# Shaping a minibinder against a bacterial YozE SAM-like domain

Our target is a bacterial YozE SAM-like domain-containing protein, possibly just one domain of it: MDQIDKSFKQWISAFTVTDTNLGDLASDIARDPSFPDSSDKSVLMEYIIRKTHNSLVHRTLSAAIDLYHASDSE

We start from this 88-residue minibinder: MRRRRRRFAENVTEEDVEPNFAPYLYLYSIVVRNPELRSVAERVTRETAEQLPGIDLNSLQGRYDFAVTFIDNVLLKVGELIEEKRRA

Modelled complex:
């Protein structure tokens, strides 16, 4: 089981079924062909700040990236 | 982005389908196993209970509603905690 090889986009796609802000973000990412394939927080945050002014989206993405990296240490 | 069918109302439409708790439990496990985030989870649990004082945690719907609210609260609080650690 190579969960540590999942990209952030692959990892977050598992949560689209949740009825949460994370789930909404995951769905938006899946529908955004321009969303970077990077798992680097600085790259992803720079992108999302340019893409939208919605601070809830910014905070949700920031937390999701932190959870992604935290899951990597299992 | 809201749609007319982002989720069915709680009336009669989706009660035949068991909620999928697996992604919620997975997210919870990540949070509680991380020492920096665990205290956030404990605080948010109490805050979420206060937000939902009439919730019936003996029902599947009540447990689902709590899980949804809890995860949203944790995500917001994690973002606030990380921002504070970055030196005002």
């Amino acid at each position: 089981m190579d969960q540590i090889d999942k990209s952030f986009k692959q990892w977050i796609s598992a949560f689209t079924v949740t009825d949460t802000n994370l789930g909404d973000l995951a769905s938006d990412i899946a529908r955004d062909p321009s969303f970077p394939d990077s798992s680097d927080k600085s790259v992803l945050m720079e992108y999302i700040i340019r893409k939208t002014h919605n601070s809830l989206v910014h905070r949700t993405l920031s937390a999701a990236i932190d959870l992604y990296h935290a899951s990597d240490s299992e | 982005m809201r749609r007319r069918r982002r989720r069915f109302a709680e009336n009669v439409t989706e009660e035949d389908v068991e909620p999928n708790f697996a992604p919620y439990l997975y997210l919870y496990s990540i949070v509680v196993r991380n020492p920096e985030l665990r205290s956030v989870a404990e605080r948010v649990t109490r805050e979420t209970a206060e937000q939902l004082p009439g919730i019936d945690l003996n029902s599947l719907q009540g447990r689902y509603d709590f899980a949804v609210t809890f995860i949203d609260n944790v995500l917001l609080k994690v973002g606030e905690l990380i921002e504070e650690k970055r030196r005002a």

Let's look at the site. On the target, Trp11, Phe15, Leu22 and Leu67 offer hydrophobic surface beside a polar loop running from Val17 to Thr20. The binder's first helix lies against Trp11, Phe15 and that loop, while its third helix reaches from the loop to the target's Ala63 and Asp66.

Every structure and outcome we discuss is computed, with each effect judged from a modelled interface and nothing measured. Each candidate is built on the parent sequence, our best design so far, and compared with it.

## The hydrophobic patch and the target's loop

We begin with L27K/Y64R, and the result is a large predicted loss. In the parent sequence, the binder's Leu27, in its first helix, rests against the target's Phe15 and Leu22, while Tyr64, in its third, grazes the target's Asp19. The candidate cannot be placed reliably on the target. Burying lysine's charge in a hydrophobic patch is a plausible cause, though the edits cannot be separated.

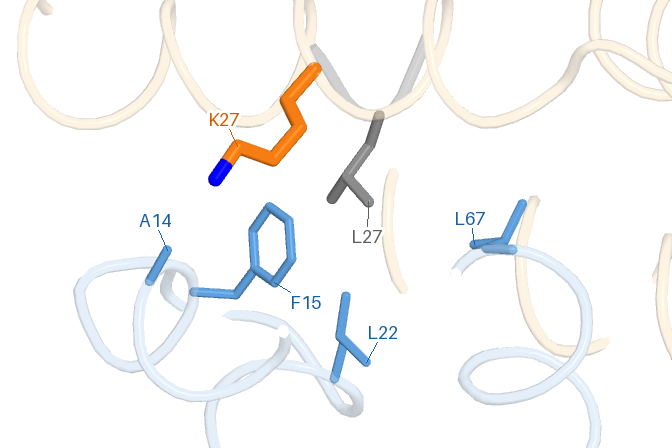
L27K, overlaid on the earlier pose near the target's Phe15, Leu22 and Leu67, with the old side chain gray, the new one orange and target residues blue. Dashes in these pictures mark polar contacts in a single prediction; only those that persist from model to model count as bonds in the text.

L37I/D72Y is a much poorer predicted binder. The binder's Leu37, in the second helix, only brushes the target's Leu67. Its Asp72, in the third, sits against the target's Thr20 and Asn21 and hydrogen-bonds to the Asn21 backbone. No convincing arrangement emerges after the edits, and I suspect a bulky tyrosine cannot reproduce that short polar connection.

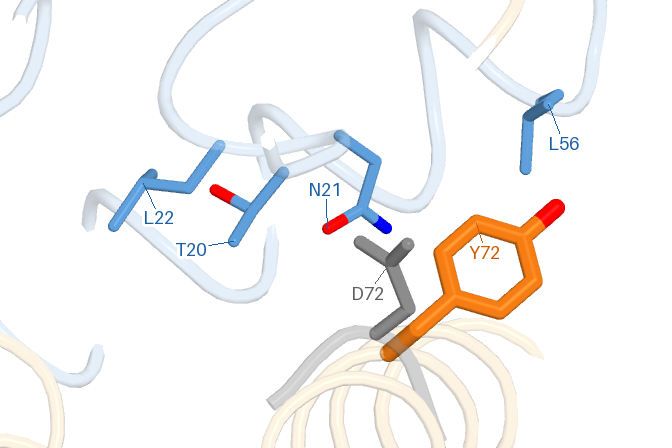
D72Y beside the target's Thr20, Asn21, Leu22 and Leu56.

Y64W on its own gives a predicted loss. The binder's tyrosine makes only glancing contact with the target's Asp19, yet with tryptophan the placement becomes uncertain. Perhaps the larger ring fits badly beside the loop, but so light a contact explains little.

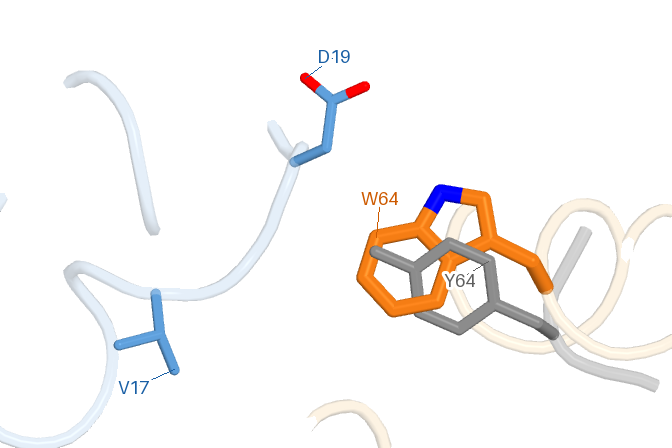
Y64W near the target's Val17 and Asp19.

With M1N/L75I we get a predicted gain. The binder's position 1 has no lasting contact with the target as either residue. In its third helix, Leu75 meets the target's Leu22 and Ala63, whereas isoleucine meets Leu22 and Thr60. Branching nearer the backbone may suit this spot, although we haven't isolated that edit. Both edits enter the parent sequence.

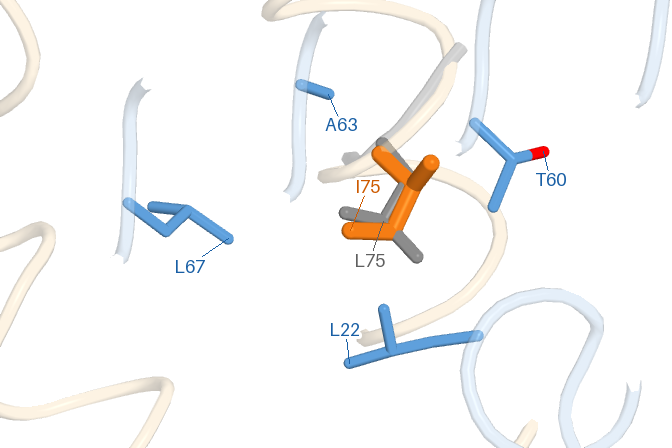
L75I among the target's Leu22, Thr60, Ala63 and Leu67.

Now take I71L, which makes a poorer predicted binder. Ile71, in the binder's third helix, leans on the target's Thr20, and leucine fails to hold that contact. These side chains are isomers, so shape seems to matter here as well as hydrophobicity.

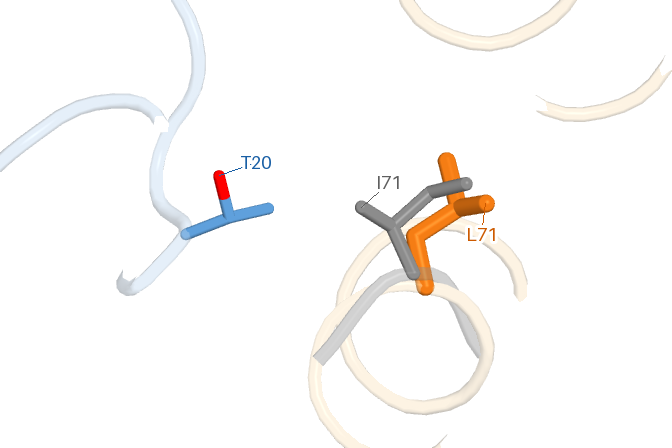
I71L next to the target's Thr20.

## The ends of the binder's first helix and its leading loop

R7E leads to a predicted loss. Arg7, in the binder's N-terminal loop, touched the target's Asp19 in the starting design, but has no persistent contact in the current parent sequence. Neither does glutamate. Direct contacts don't explain this result, though an acidic target might disfavor the charge reversal at a distance.

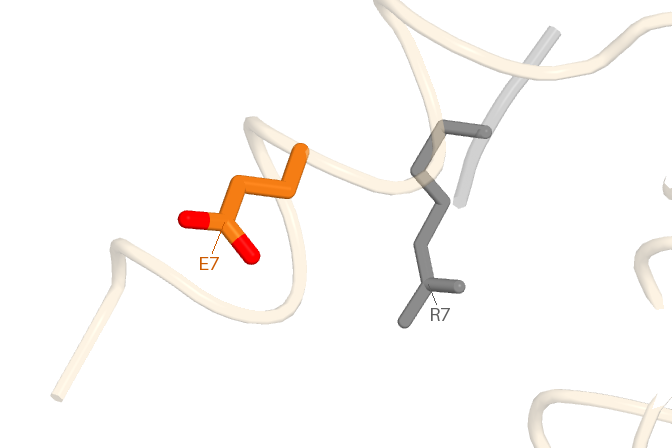
R7E, with the old binder overlaid on the new pose and no target residue near enough to draw.

For I30S/R33V, the predicted loss is large. In the binder's first helix, Ile30 covers the target's Leu67, Ala70 and Ser71, while Arg33 has no regular partner on the target. The candidate finds no dependable position. Losing Ile30's hydrophobic bulk to a small, polar serine is the likelier explanation.

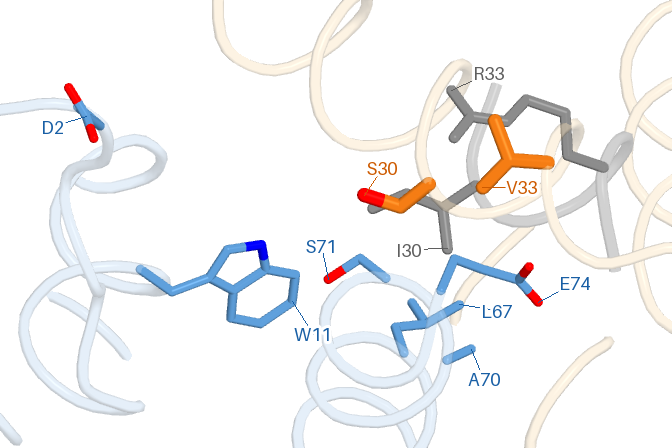
I30S/R33V near the target's Trp11, Leu67, Ala70 and Ser71.

## Along the binder's third helix

I71N/I75N comes out as a poorer predicted binder. The binder's Asn71 still touches the target's Thr20. Its Asn75 keeps contact with the target's Thr60 and hydrogen-bonds to that backbone, but gives up Leu22. Elsewhere, the binder's Leu27 also leaves Leu22, and its Pro19 and Asn20 engage the target's loop as its Tyr24 partly withdraws. The new hydrogen bonds apparently don't repay the lost hydrophobic packing.

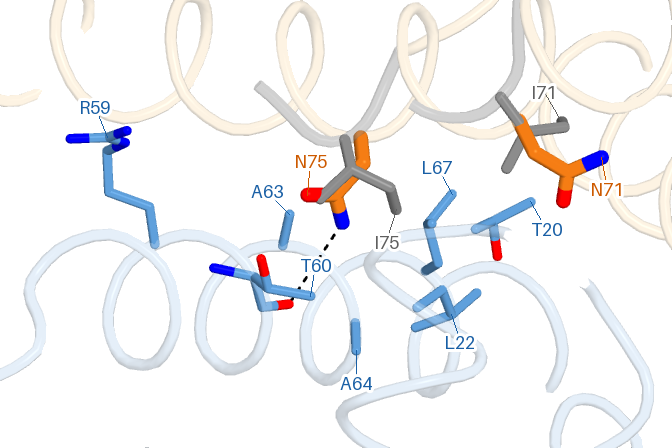
I71N/I75N around the target's Thr20, Leu22, Thr60 and Ala63.

G79F brings a large predicted gain. The binder's Gly79 hardly reaches the target's Ala63, whereas phenylalanine lies against the target's Arg59 and Ser62. The binder's Leu27 also picks up the target's Leu67, and its Ile30 picks up Trp11. The ring probably fills empty space, and replacing glycine may steady the helix too. We carry Phe79 forward.

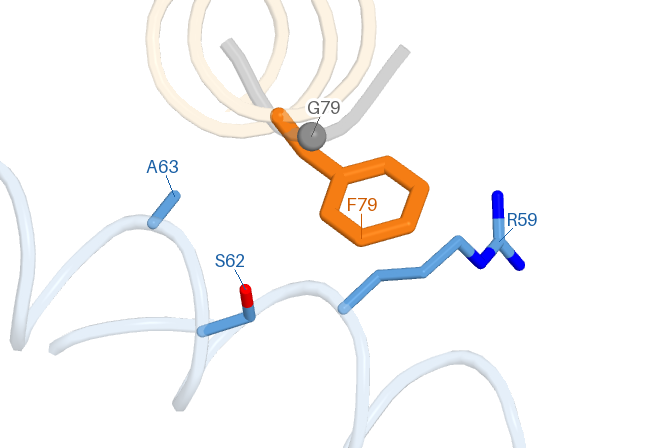
G79F beside the target's Arg59, Ser62 and Ala63.

## Around the target's Phe15 and Leu67

P23M yields a much better predicted binder. Pro23, in the binder's first helix, touches the target's Phe15 and Thr18; methionine keeps both and extends to Ala14. The binder's Pro19 and Asn20 take over from its Tyr24 along the target's loop, with Asn20 hydrogen-bonding to the Asp19 backbone. A longer, flexible hydrophobic side chain probably fits better, and removing proline may relax the helix. Met23 joins the parent sequence.

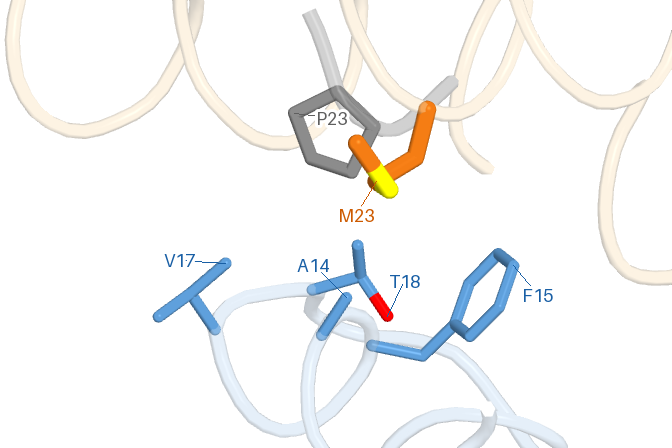
P23M alongside the target's Ala14, Phe15, Val17 and Thr18.

The edit V78L produces a predicted loss. Val78, in the binder's third helix, contacts the target's Ala63 and Leu67, while leucine retains only Leu67. This spot seems to prefer the more compact side chain.

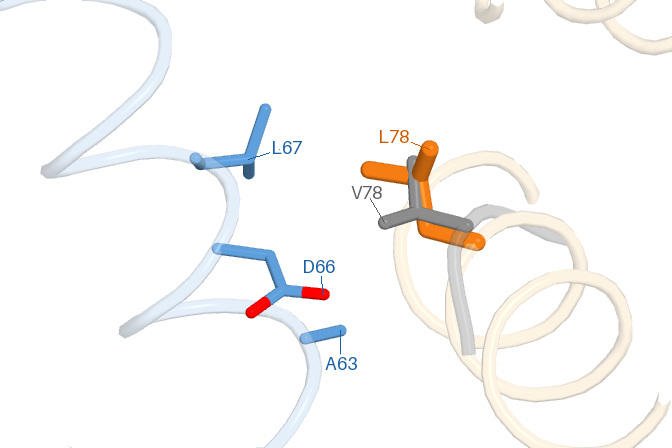
V78L near the target's Ala63, Asp66 and Leu67.

L27Y is a far poorer predicted binder. The binder's Leu27 now rests on the target's Phe15, and tyrosine trades that for Leu22 and Leu67. Meanwhile the binder's Met23, Val78 and Ile82 lose the target's Ala14, Leu67 and Asp66, respectively. I infer that the larger, hydroxyl-bearing ring unsettles the packing of both helices.

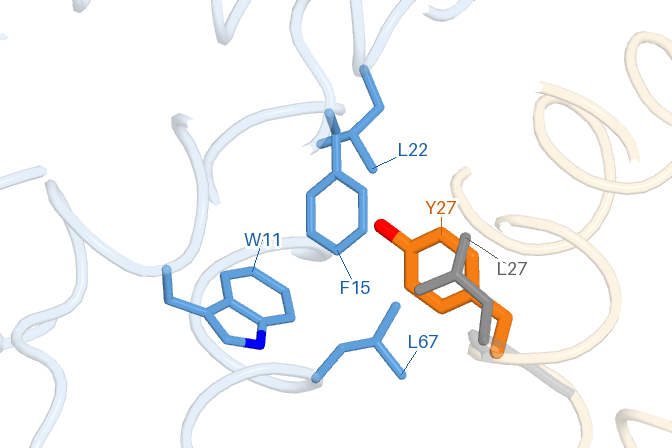
L27Y among the target's Trp11, Phe15, Leu22 and Leu67.

## The binder's N-terminal loop and neighboring helices

R2Y/I30A results in a large predicted loss. The binder's Arg2 forms a salt bridge with the target's Asp28. Tyrosine instead spreads over a patch including the target's Leu25, Asp28 and Ile48, and hydrogen-bonds to Asp32. But the binder's Ala30 loses the target's Ala70 and Ser71, and its Met23 and Tyr26 loosen their packing. Its Arg3 and Arg86 also approach like charges, the target's Arg31 and Lys41. Shrinking Ile30 is again a suspect, though never tested alone.

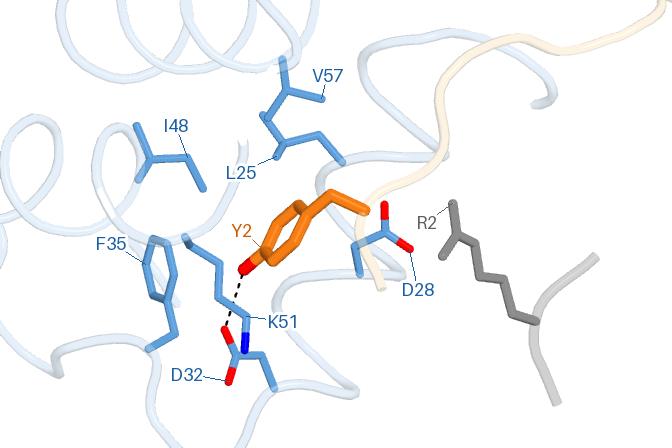
R2Y, with the old binder overlaid on the new pose, near the target's Leu25, Asp28, Asp32 and Ile48.

R4E leaves predicted binding about the same. Neither arginine nor glutamate at this binder loop position holds on to the target, and the binder's Met23 slips from the target's Ala14 at no evident cost. Charge reversal in this loop evidently isn't always penalized. We keep the parent sequence.

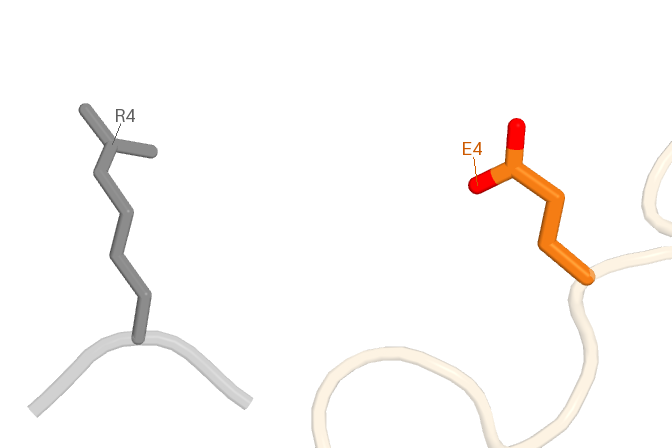
R4E, with the old binder overlaid on the new pose and no target residue within drawing range.

Y26R/I82V makes no appreciable predicted difference. Tyr26, in the binder's first helix, hydrogen-bonds to the target's Trp11 and lies against Trp11 and Phe15. Arginine loses all this and sits near the target's positively charged Lys6. In the binder's third helix, Val82 touches the target's Asp66 just as Ile82 does. The contacts don't explain this tolerance, and the edits could offset each other. Neither is kept.

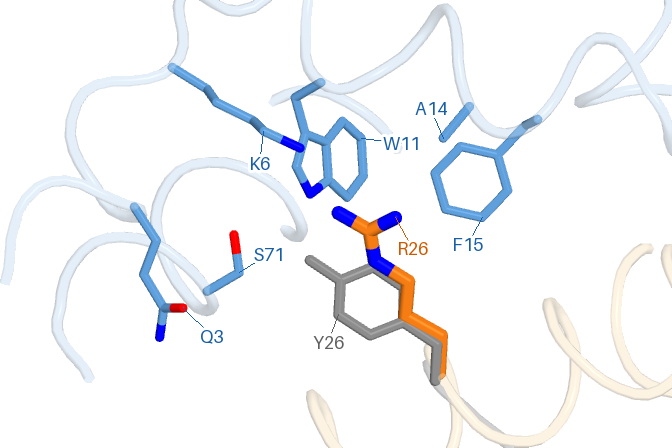
Y26R near the target's Lys6, Trp11 and Phe15.

With I71K, we see a large predicted loss. The binder's Ile71 now touches both Thr20 and Leu22 of the target, and lysine leaves the complex without a reliable arrangement. A long, charged side chain presumably suits this snug, nonpolar contact badly.

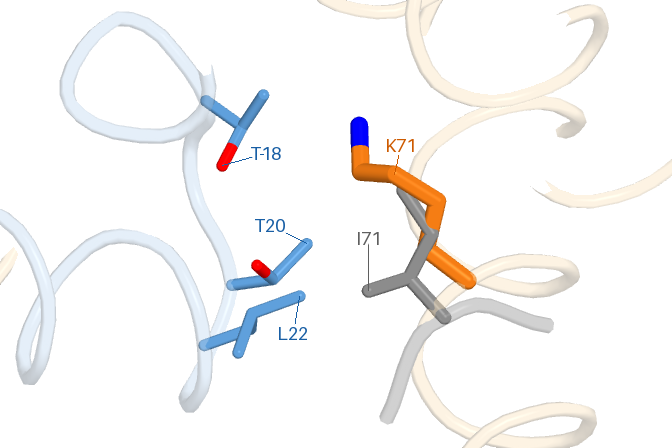
I71K beside the target's Thr18, Thr20 and Leu22.

R2V is essentially level with the parent sequence in predicted binding. The binder loses its salt bridge to the target's Asp28, with no replacement from valine, and its Arg5 and Met23 release the target's Asp19 and Ala14. That peripheral salt bridge appears dispensable, but the edit isn't carried forward.

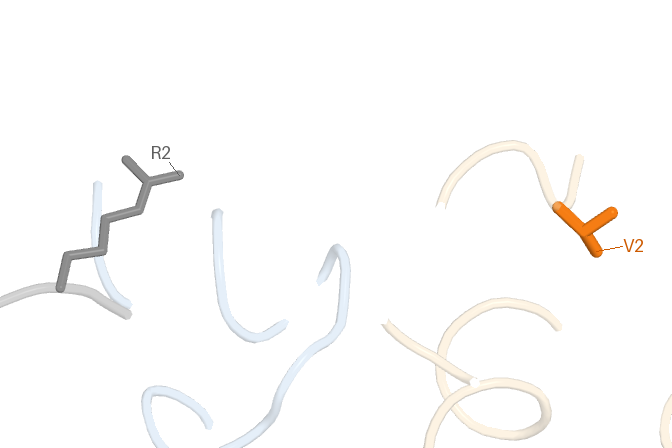
R2V, with the old binder overlaid on the new pose and no target residue close enough to show.

## What this target wants

Our best design carries M1N/P23M/L75I/G79F and is a far better predicted binder than the start, with a confidently modelled interface: NRRRRRRFAENVTEEDVEPNFAMYLYLYSIVVRNPELRSVAERVTRETAEQLPGIDLNSLQGRYDFAVTFIDNVILKVFELIEEKRRA

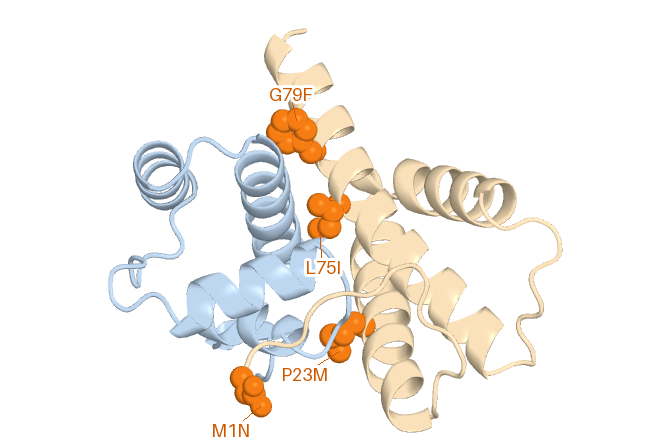
The whole final complex, with the target pale blue, the binder pale orange and side chains that differ from the start as orange spheres.

The predictions favor closely fitted hydrophobic side chains on the binder's first and third helices. The clearest predicted gains come from methionine at 23, over the target's Ala14, Phe15 and Thr18, and phenylalanine at 79, against its Arg59 and Ser62. The binder also does best keeping Leu27 on the target's Phe15, Ile71 on its Thr20 and Leu22, and the compact Val78 on its Ala63 and Leu67.

Paired edits give less certain support to the binder's Ile30 and Ile75, and to its Asp72, which hydrogen-bonds to the target's Asn21 backbone. Beside the target's Asp19, tyrosine is favored over tryptophan at binder position 64. The binder's arginines at 2 and 4 look replaceable, while Arg7 fares better than glutamate.

Above all, the predictions argue against putting charged or polar groups into the hydrophobic contacts, shrinking the side chain at binder position 30, or adding bulk at 27 and 78, where the fit already seems close.